Interviewer: The target is microsporidian ribosomal protein L24, possibly one domain of it: MKLNTSISSSRRKQRKKHFNAKSTDLTKQMTAPLSKALKEEIGIKRIPVRPNDIVLVRVGKYKKTEGKVVKVNRIARKICVEGVSITKKDGAVRYLGVHPSNLSIVRLSMEYDRNKVIEKIKGQ

The starting design is a 72-residue minibinder: GFLDRMADRMYEIFKEYGEDYDIEEFSRYYYRFYRRLNRELRELAKKYSEEEMARILERRFREYVEERKRQQ

Here is the predicted structure of the unmutated complex.
């Protein structure tokens, strides 16, 4: 027998689960595809980007630029890449953020037990 | 960290083996090499300094690349 309170609680849990999944999905939104070679070798399609990964810019003004990831800005949902920047008149460098979907990872950093992250993704 | 610096050093070594080898092909070799040595790396790290480890890994990586090229 279903109670109205039970139905309402279930709908509330579904909203909370959706909101929490959306909050957790921000980490997944900072994923980028692997290069073709790495997809074949490793057996995964995407992985969360980390500093010191080497990426290739796939589109835009900096298309075909390869560079190390300097910073992952989760709030702005942008990746700062060496060589994807402008130099201001005062000599300061400002990175132009790149959305992870516009990158291809060509070398993975193996720091911080990266292999465990890879295996976790494979088990999904 | 150390592994990222080693990847940079190994890439310079890898480039010695010819112009047909780019960063994507290096990354395949590097990933395979790391997987083969993962457990052994722990044991080596207990015995050797970072500089000694770097030299051992460079030697082992050269041997690995040469072995793979002979089999191709």

Where do they meet?

Designer: The binder's N-terminus and first helix lie against target Asn52, Lys68 and the stretch from Arg107 to Glu111. Its second helix runs past target Ile54 and Val106 and along the helix bearing Ala37, Leu38, Glu41 and Ile42. Every structure and outcome here is a computed prediction, with no binding measurements behind it.

Interviewer: The first trial changes the binder's Ile23 to His and Ser27 to Gly. What happens?

Designer: It ranks better and becomes the incumbent, the design that further mutations build on. His23 keeps contact with target Ile54 and trades Val106 for Glu66. Gly27 gives up serine's packing against target Leu38 and its hydrogen bond to the Val106 backbone, while binder Glu24 gains one to the target's Ala37 backbone. Glycine may let the helix settle closer, though neither mutation is tested alone.

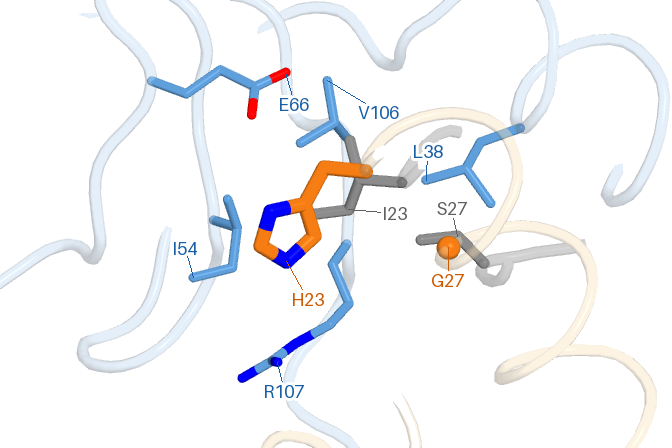
Ile23 to His and Ser27 to Gly near target Leu38, Ile54, Glu66 and Val106, with old side chains gray, new ones orange and target residues blue. The close-ups each come from a single predicted structure, whose polar contacts are dashed; some don't hold up in repeat predictions, and the text doesn't count them.

Interviewer: What about Ala7 to Met, Asp8 to Leu and Arg28 to Pro?

Designer: Predicted binding is far weaker, with no reliable placement of the binder. In the incumbent, Ala7 rests against target Arg107, Asp8 forms salt bridges with Lys68 and Arg107, and Arg28 forms one with Glu40. The mutations remove both charges, and proline probably disturbs the second helix.

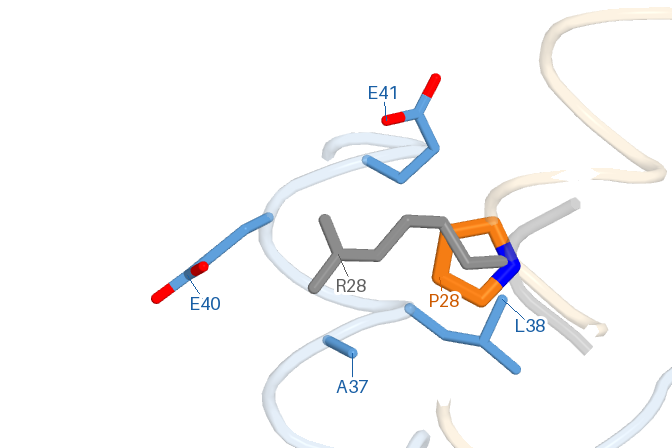
Arg28 to Pro beside target Ala37, Leu38, Glu40 and Glu41.

Interviewer: And Ala7 to Val with Arg28 to Ile?

Designer: That ranks far worse. Val7 still touches target Arg107, and Ile28 still lies against Ala37 and Glu41, but the salt bridge to Glu40 disappears. Binder Phe2 also loses its backbone hydrogen bond to target Glu111. Packing alone may be a poor substitute for charge here, though valine could share the blame.

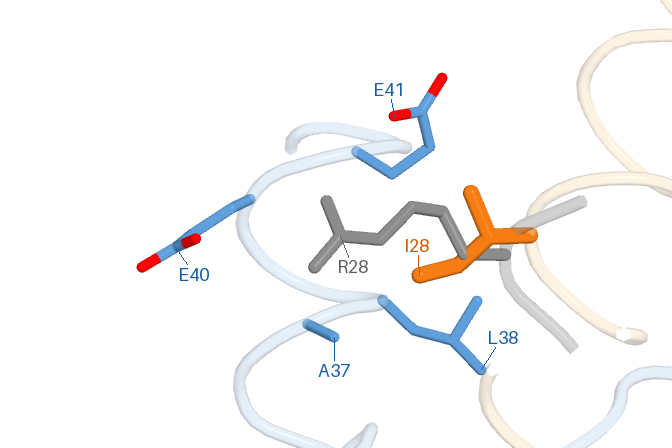
Arg28 to Ile beside target Ala37, Leu38, Glu40 and Glu41.

Interviewer: How do Gly1 to Ser, Arg28 to Trp and Arg35 to His fare?

Designer: The combination is computed to be very unfavorable, and the binder's position becomes uncertain. Gly1 had a backbone hydrogen bond to target Glu111, while Arg28 and Arg35 paired with Glu40 and Glu119. Losing positive charge against this acidic surface is a plausible cause.

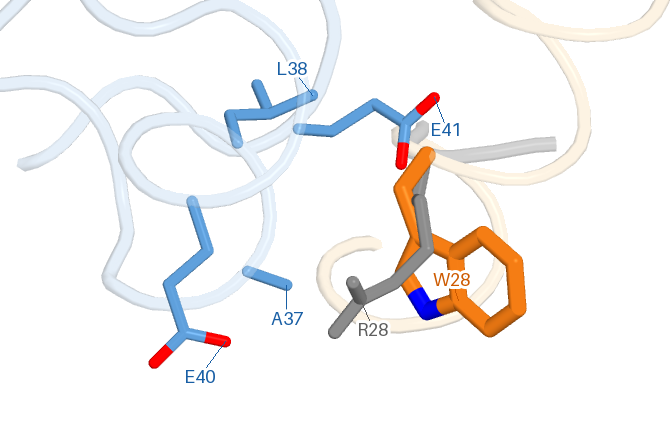
Arg28 to Trp near target Ala37, Leu38, Glu40 and Glu41.

Interviewer: Suppose we take Ala7 to Ser and His23 to Gln.

Designer: Predicted binding is about the same, so the incumbent stays. Ser7 exchanges packing on target Arg107 for a backbone hydrogen bond to it. Gln23 keeps Glu66 but lets go of Ile54. Both positions seem to accept these polar replacements of similar size.

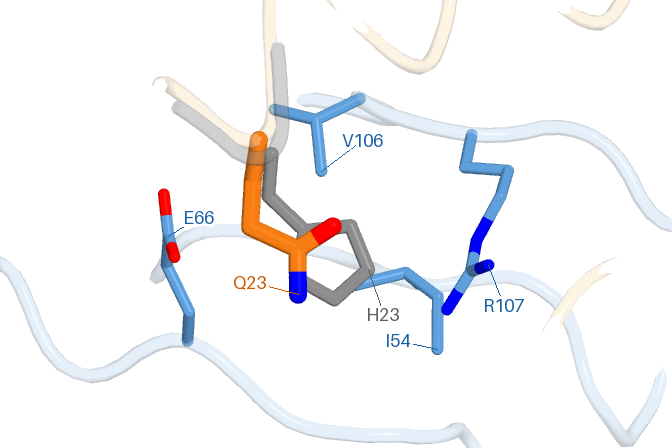
His23 to Gln near target Ile54, Glu66, Val106 and Arg107.

Interviewer: What comes of Phe2 to Met, Phe26 to Val and Arg42 to Leu?

Designer: The design ranks worse. Met2 preserves the hydrogen bond to target Glu111, which needs only backbone. However, Val26 hardly reaches target Arg107, where the phenylalanine packed, and Leu42 cannot replace arginine's salt bridge to Asp113. Binder Arg28 also parts from target Glu40, so several losses may add up.

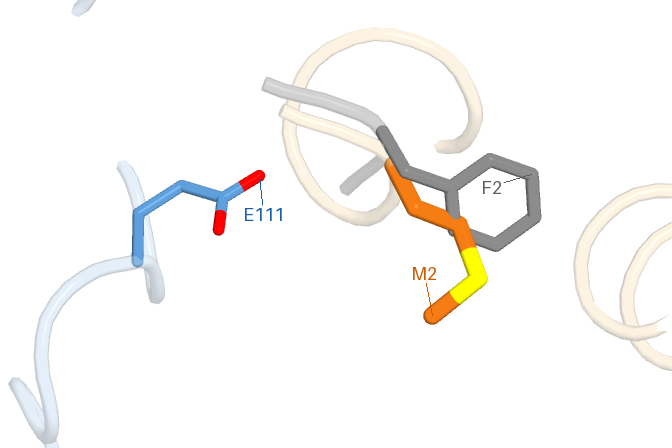
Phe2 to Met beside target Glu111.

Interviewer: Consider Gly1 to Pro, Gly27 to Lys and Arg35 to Lys.

Designer: Predicted binding is much weaker, and no dependable complex emerges. Gly27 sat just within reach of target Leu38, Val106 and Arg107, so lysine may crowd that spot. Proline could disturb the terminal contact with target Glu111. Lys35 retains the charge that paired with Glu119, but its own effect is hidden.

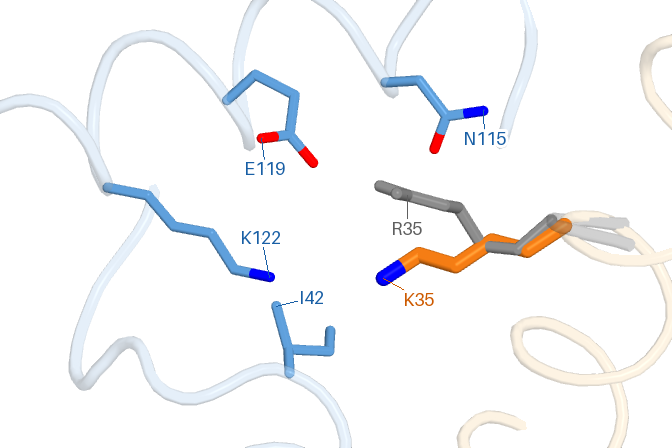
Arg35 to Lys, laid onto the earlier design's pose, near target Ile42, Asn115, Glu119 and Lys122.

Interviewer: What do Phe2 to Arg and Arg35 to Gln do?

Designer: Together they rank far worse. Gln35 replaces the salt bridge to target Glu119 with a hydrogen bond to Asn115. Arg2 only grazes target Tyr112, and binder residues 1 to 3 lose their backbone hydrogen bonds to Glu111, which now meets binder Met6 and Ala7. This apparent slip of the first helix may be the larger cost.

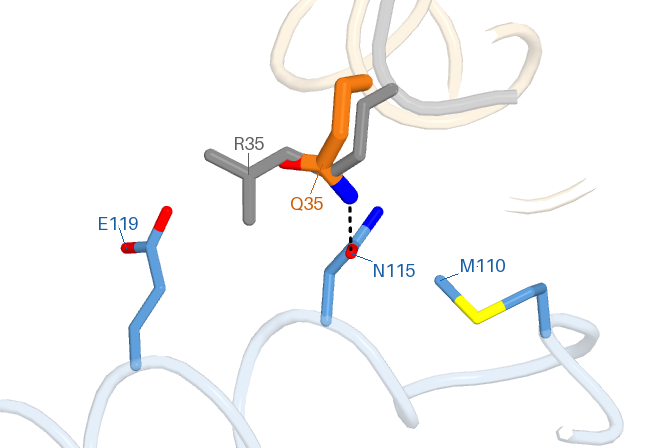
Arg35 to Gln near target Met110, Asn115 and Glu119.

Interviewer: Now take Met10 to Leu, Tyr30 to Trp and Arg35 to Met.

Designer: Predicted binding is stronger, and this becomes the incumbent. Tyr30 packed against target Met110; the larger Trp30 also covers Arg107 and hydrogen bonds to the Leu108 backbone, as its ring NH allows. Met35 rests against target Asn115, giving up the Glu119 salt bridge but also a likely repulsion from Lys122. Position 10 has no lasting target contact either way.

Target Glu41 also gains salt bridges from binder Arg28 and Arg68, and a hydrogen bond to its backbone from Arg32. The credit cannot be divided, but a positive charge at 35 appears dispensable.

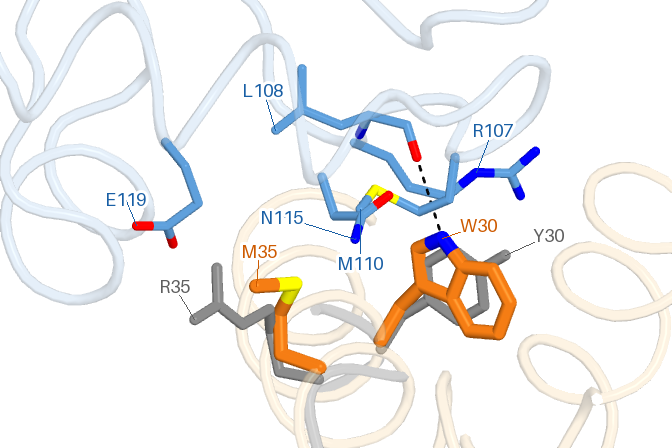
Tyr30 to Trp and Arg35 to Met among target Arg107, Leu108, Met110, Asn115 and Glu119.

Interviewer: How about Ala7 to Lys and Tyr31 to Arg?

Designer: The pair is computed to be strongly unfavorable, leaving no trustworthy pose. Tyr31 lay against target Glu41, Ile42 and Ile118, a partly hydrophobic patch that probably suits a ring better than a charge. Lysine at 7 would also bring a long, positive side chain up to target Arg107.

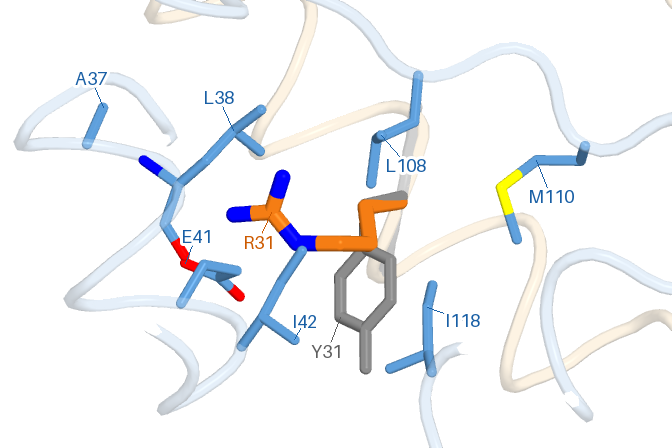
Tyr31 to Arg, laid onto the earlier design's pose, near target Leu38, Glu41, Ile42 and Ile118.

Interviewer: And Phe14 to Tyr, Asp20 to Pro and Ala54 to Met?

Designer: That ranks worse. None of these positions holds a steady target contact before or after, so direct contacts don't explain it. Elsewhere, binder Tyr31 leaves target Ile118, Arg32 loses its bond to the Glu41 backbone, and Arg42 separates from Asp113. The second helix may have shifted.

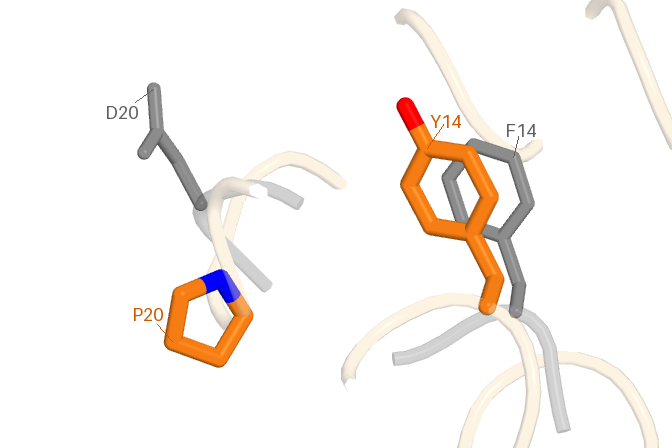
Phe14 to Tyr and Asp20 to Pro, with no target residue close enough to be drawn.

Interviewer: What follows from Tyr21 to Glu, Asp22 to Gly and Lys69 to Leu?

Designer: Predicted binding is far weaker, and the binder cannot be placed with confidence. The original residues had no stable target contacts to lose. Positions 21 and 22 lie in the loop leading into the second helix and may help set its shape, but that is conjecture.

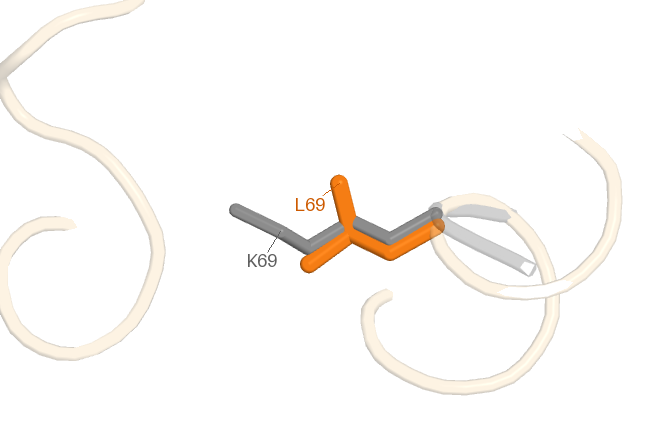
Lys69 to Leu, laid onto the earlier design's pose, with no target residue near enough to be drawn.

Interviewer: Take Asp22 to Lys, Phe26 to Leu and Arg28 to Ser.

Designer: This ranks much worse. Ser28 only brushes the target helix, without arginine's salt bridges to Glu40 and Glu41. Leu26 drops the contact with target Arg107, and position 22 remains off the interface. Binder His23 and Glu24 also lose target Ile54 and Val106, respectively, suggesting that the start of the second helix loosens.

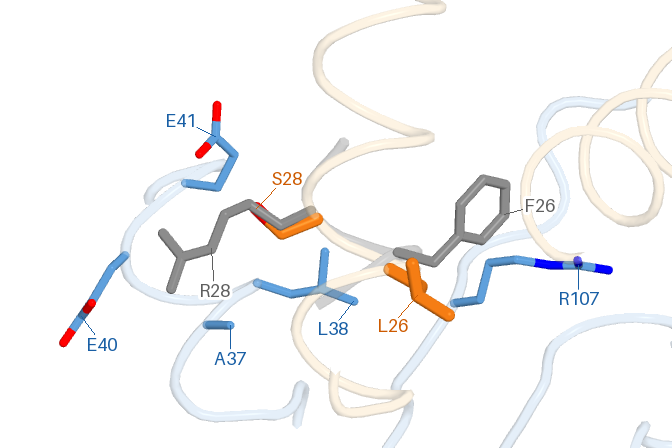
Arg28 to Ser and Phe26 to Leu near target Ala37, Glu40, Glu41 and Arg107.

Interviewer: What about Asp22 to Asn, His23 to Val and Trp30 to Leu?

Designer: It ranks about level with the incumbent, which is retained. Asn22 stays clear of the target, and Val23 touches target Val106 instead of Ile54. Leu30 keeps Arg107 but loses Met110 and the bond to the Leu108 backbone, and binder Arg42 lets go of target Asp113. The contacts don't explain why this costs so little, but tryptophan seems not to be essential.

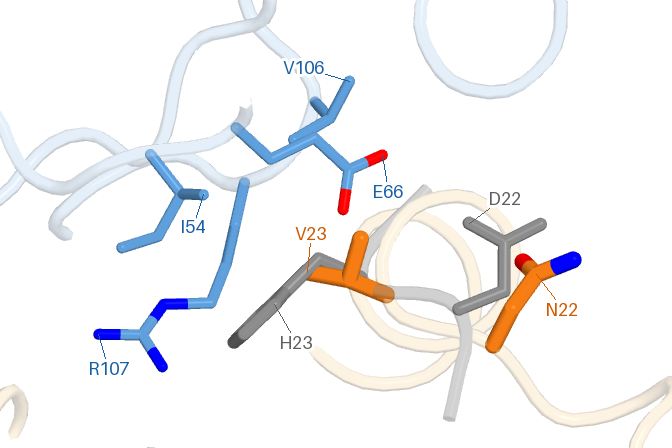
His23 to Val and Asp22 to Asn near target Ile54, Glu66, Val106 and Arg107.

Interviewer: How do Ala7 to Ile, His23 to Ile and Gly27 to Ser turn out?

Designer: They are computed to be highly unfavorable, with no convincing docked structure. Ile23 and Ser27 restore starting residues that were compatible with a modelled complex, so suspicion falls partly on Ile7. Its branched side chain may fit poorly where alanine met target Arg107, although the reversions could contribute.

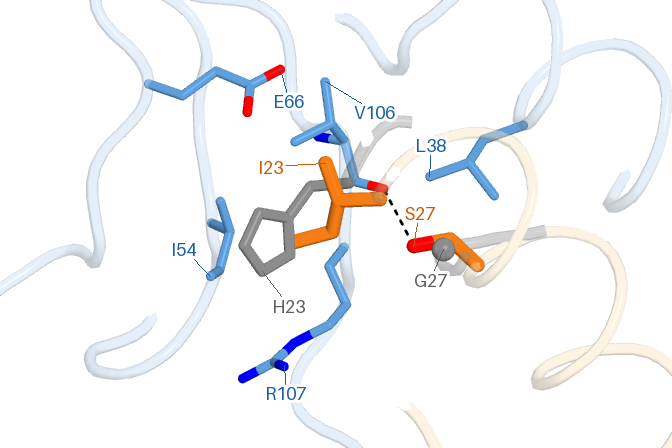
His23 to Ile and Gly27 to Ser near target Leu38, Ile54, Val106 and Arg107.

Interviewer: And Asp4 to Gln, Glu24 to Asn and Phe26 to Leu?

Designer: Predicted binding is much weaker. Asp4 hydrogen bonded to target Asn52, Ser109 and Glu111; Gln4 merely packs against Asn52. The shorter Asn24 loses the bond to the target's Ala37 backbone, and Leu26 again misses Arg107. Binder Phe2 and Leu3 also lose their backbone bonds to target Glu111. Any relief from removing a negative charge near Glu111 seems outweighed.

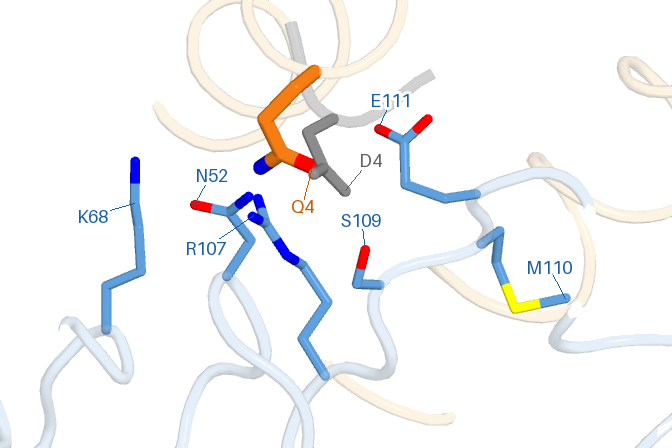
Asp4 to Gln among target Asn52, Lys68, Arg107, Ser109 and Glu111.

Interviewer: Which design comes out best overall?

Designer: The one carrying Met10 to Leu, Ile23 to His, Ser27 to Gly, Tyr30 to Trp and Arg35 to Met. It ranks far better than the start, and its predicted interface is confident.

Its sequence is: GFLDRMADRLYEIFKEYGEDYDHEEFGRYWYRFYMRLNRELRELAKKYSEEEMARILERRFREYVEERKRQQ

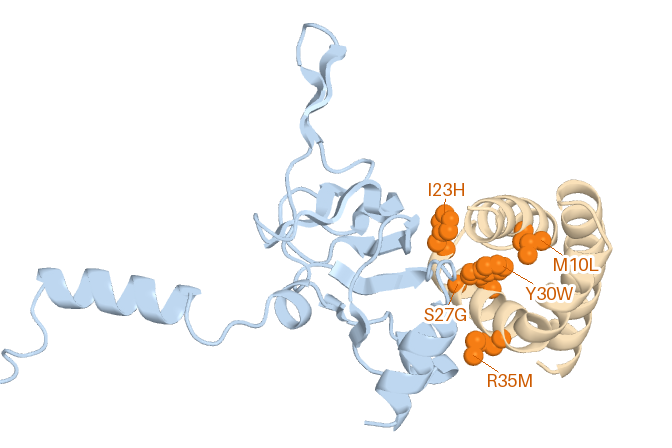
The whole final complex, with the target pale blue, the binder pale orange and side chains that differ from the start as orange spheres.

Interviewer: So what does this target want from a binder?

Designer: The predictions favor an N-terminal backbone bonded to target Glu111, with binder Asp4 reaching Asn52 and Ser109, and Asp8 pairing with Lys68 and Arg107. On the second helix, they favor Glu24 beside target Ala37, aromatic Phe26 against Arg107, and Tyr31 against Ile42 and Ile118. Binder arginines at 28, 32 and 68 suit the acidic patch around target Glu41, while Arg42 meets Asp113.

Small residues are favored at binder positions 7, alanine or serine, and 27, glycine. Position 23 is more tolerant. Trp30 and Met35 belong to the best combination, though leucine can serve at 30.

Avoid bulk at 7 or 27, replacing Arg28, losing the ring at 26, and disturbing the N-terminal hydrogen bonds. Changes away from the interface can also be costly. Because the mutations always come in groups, each preference remains an inference.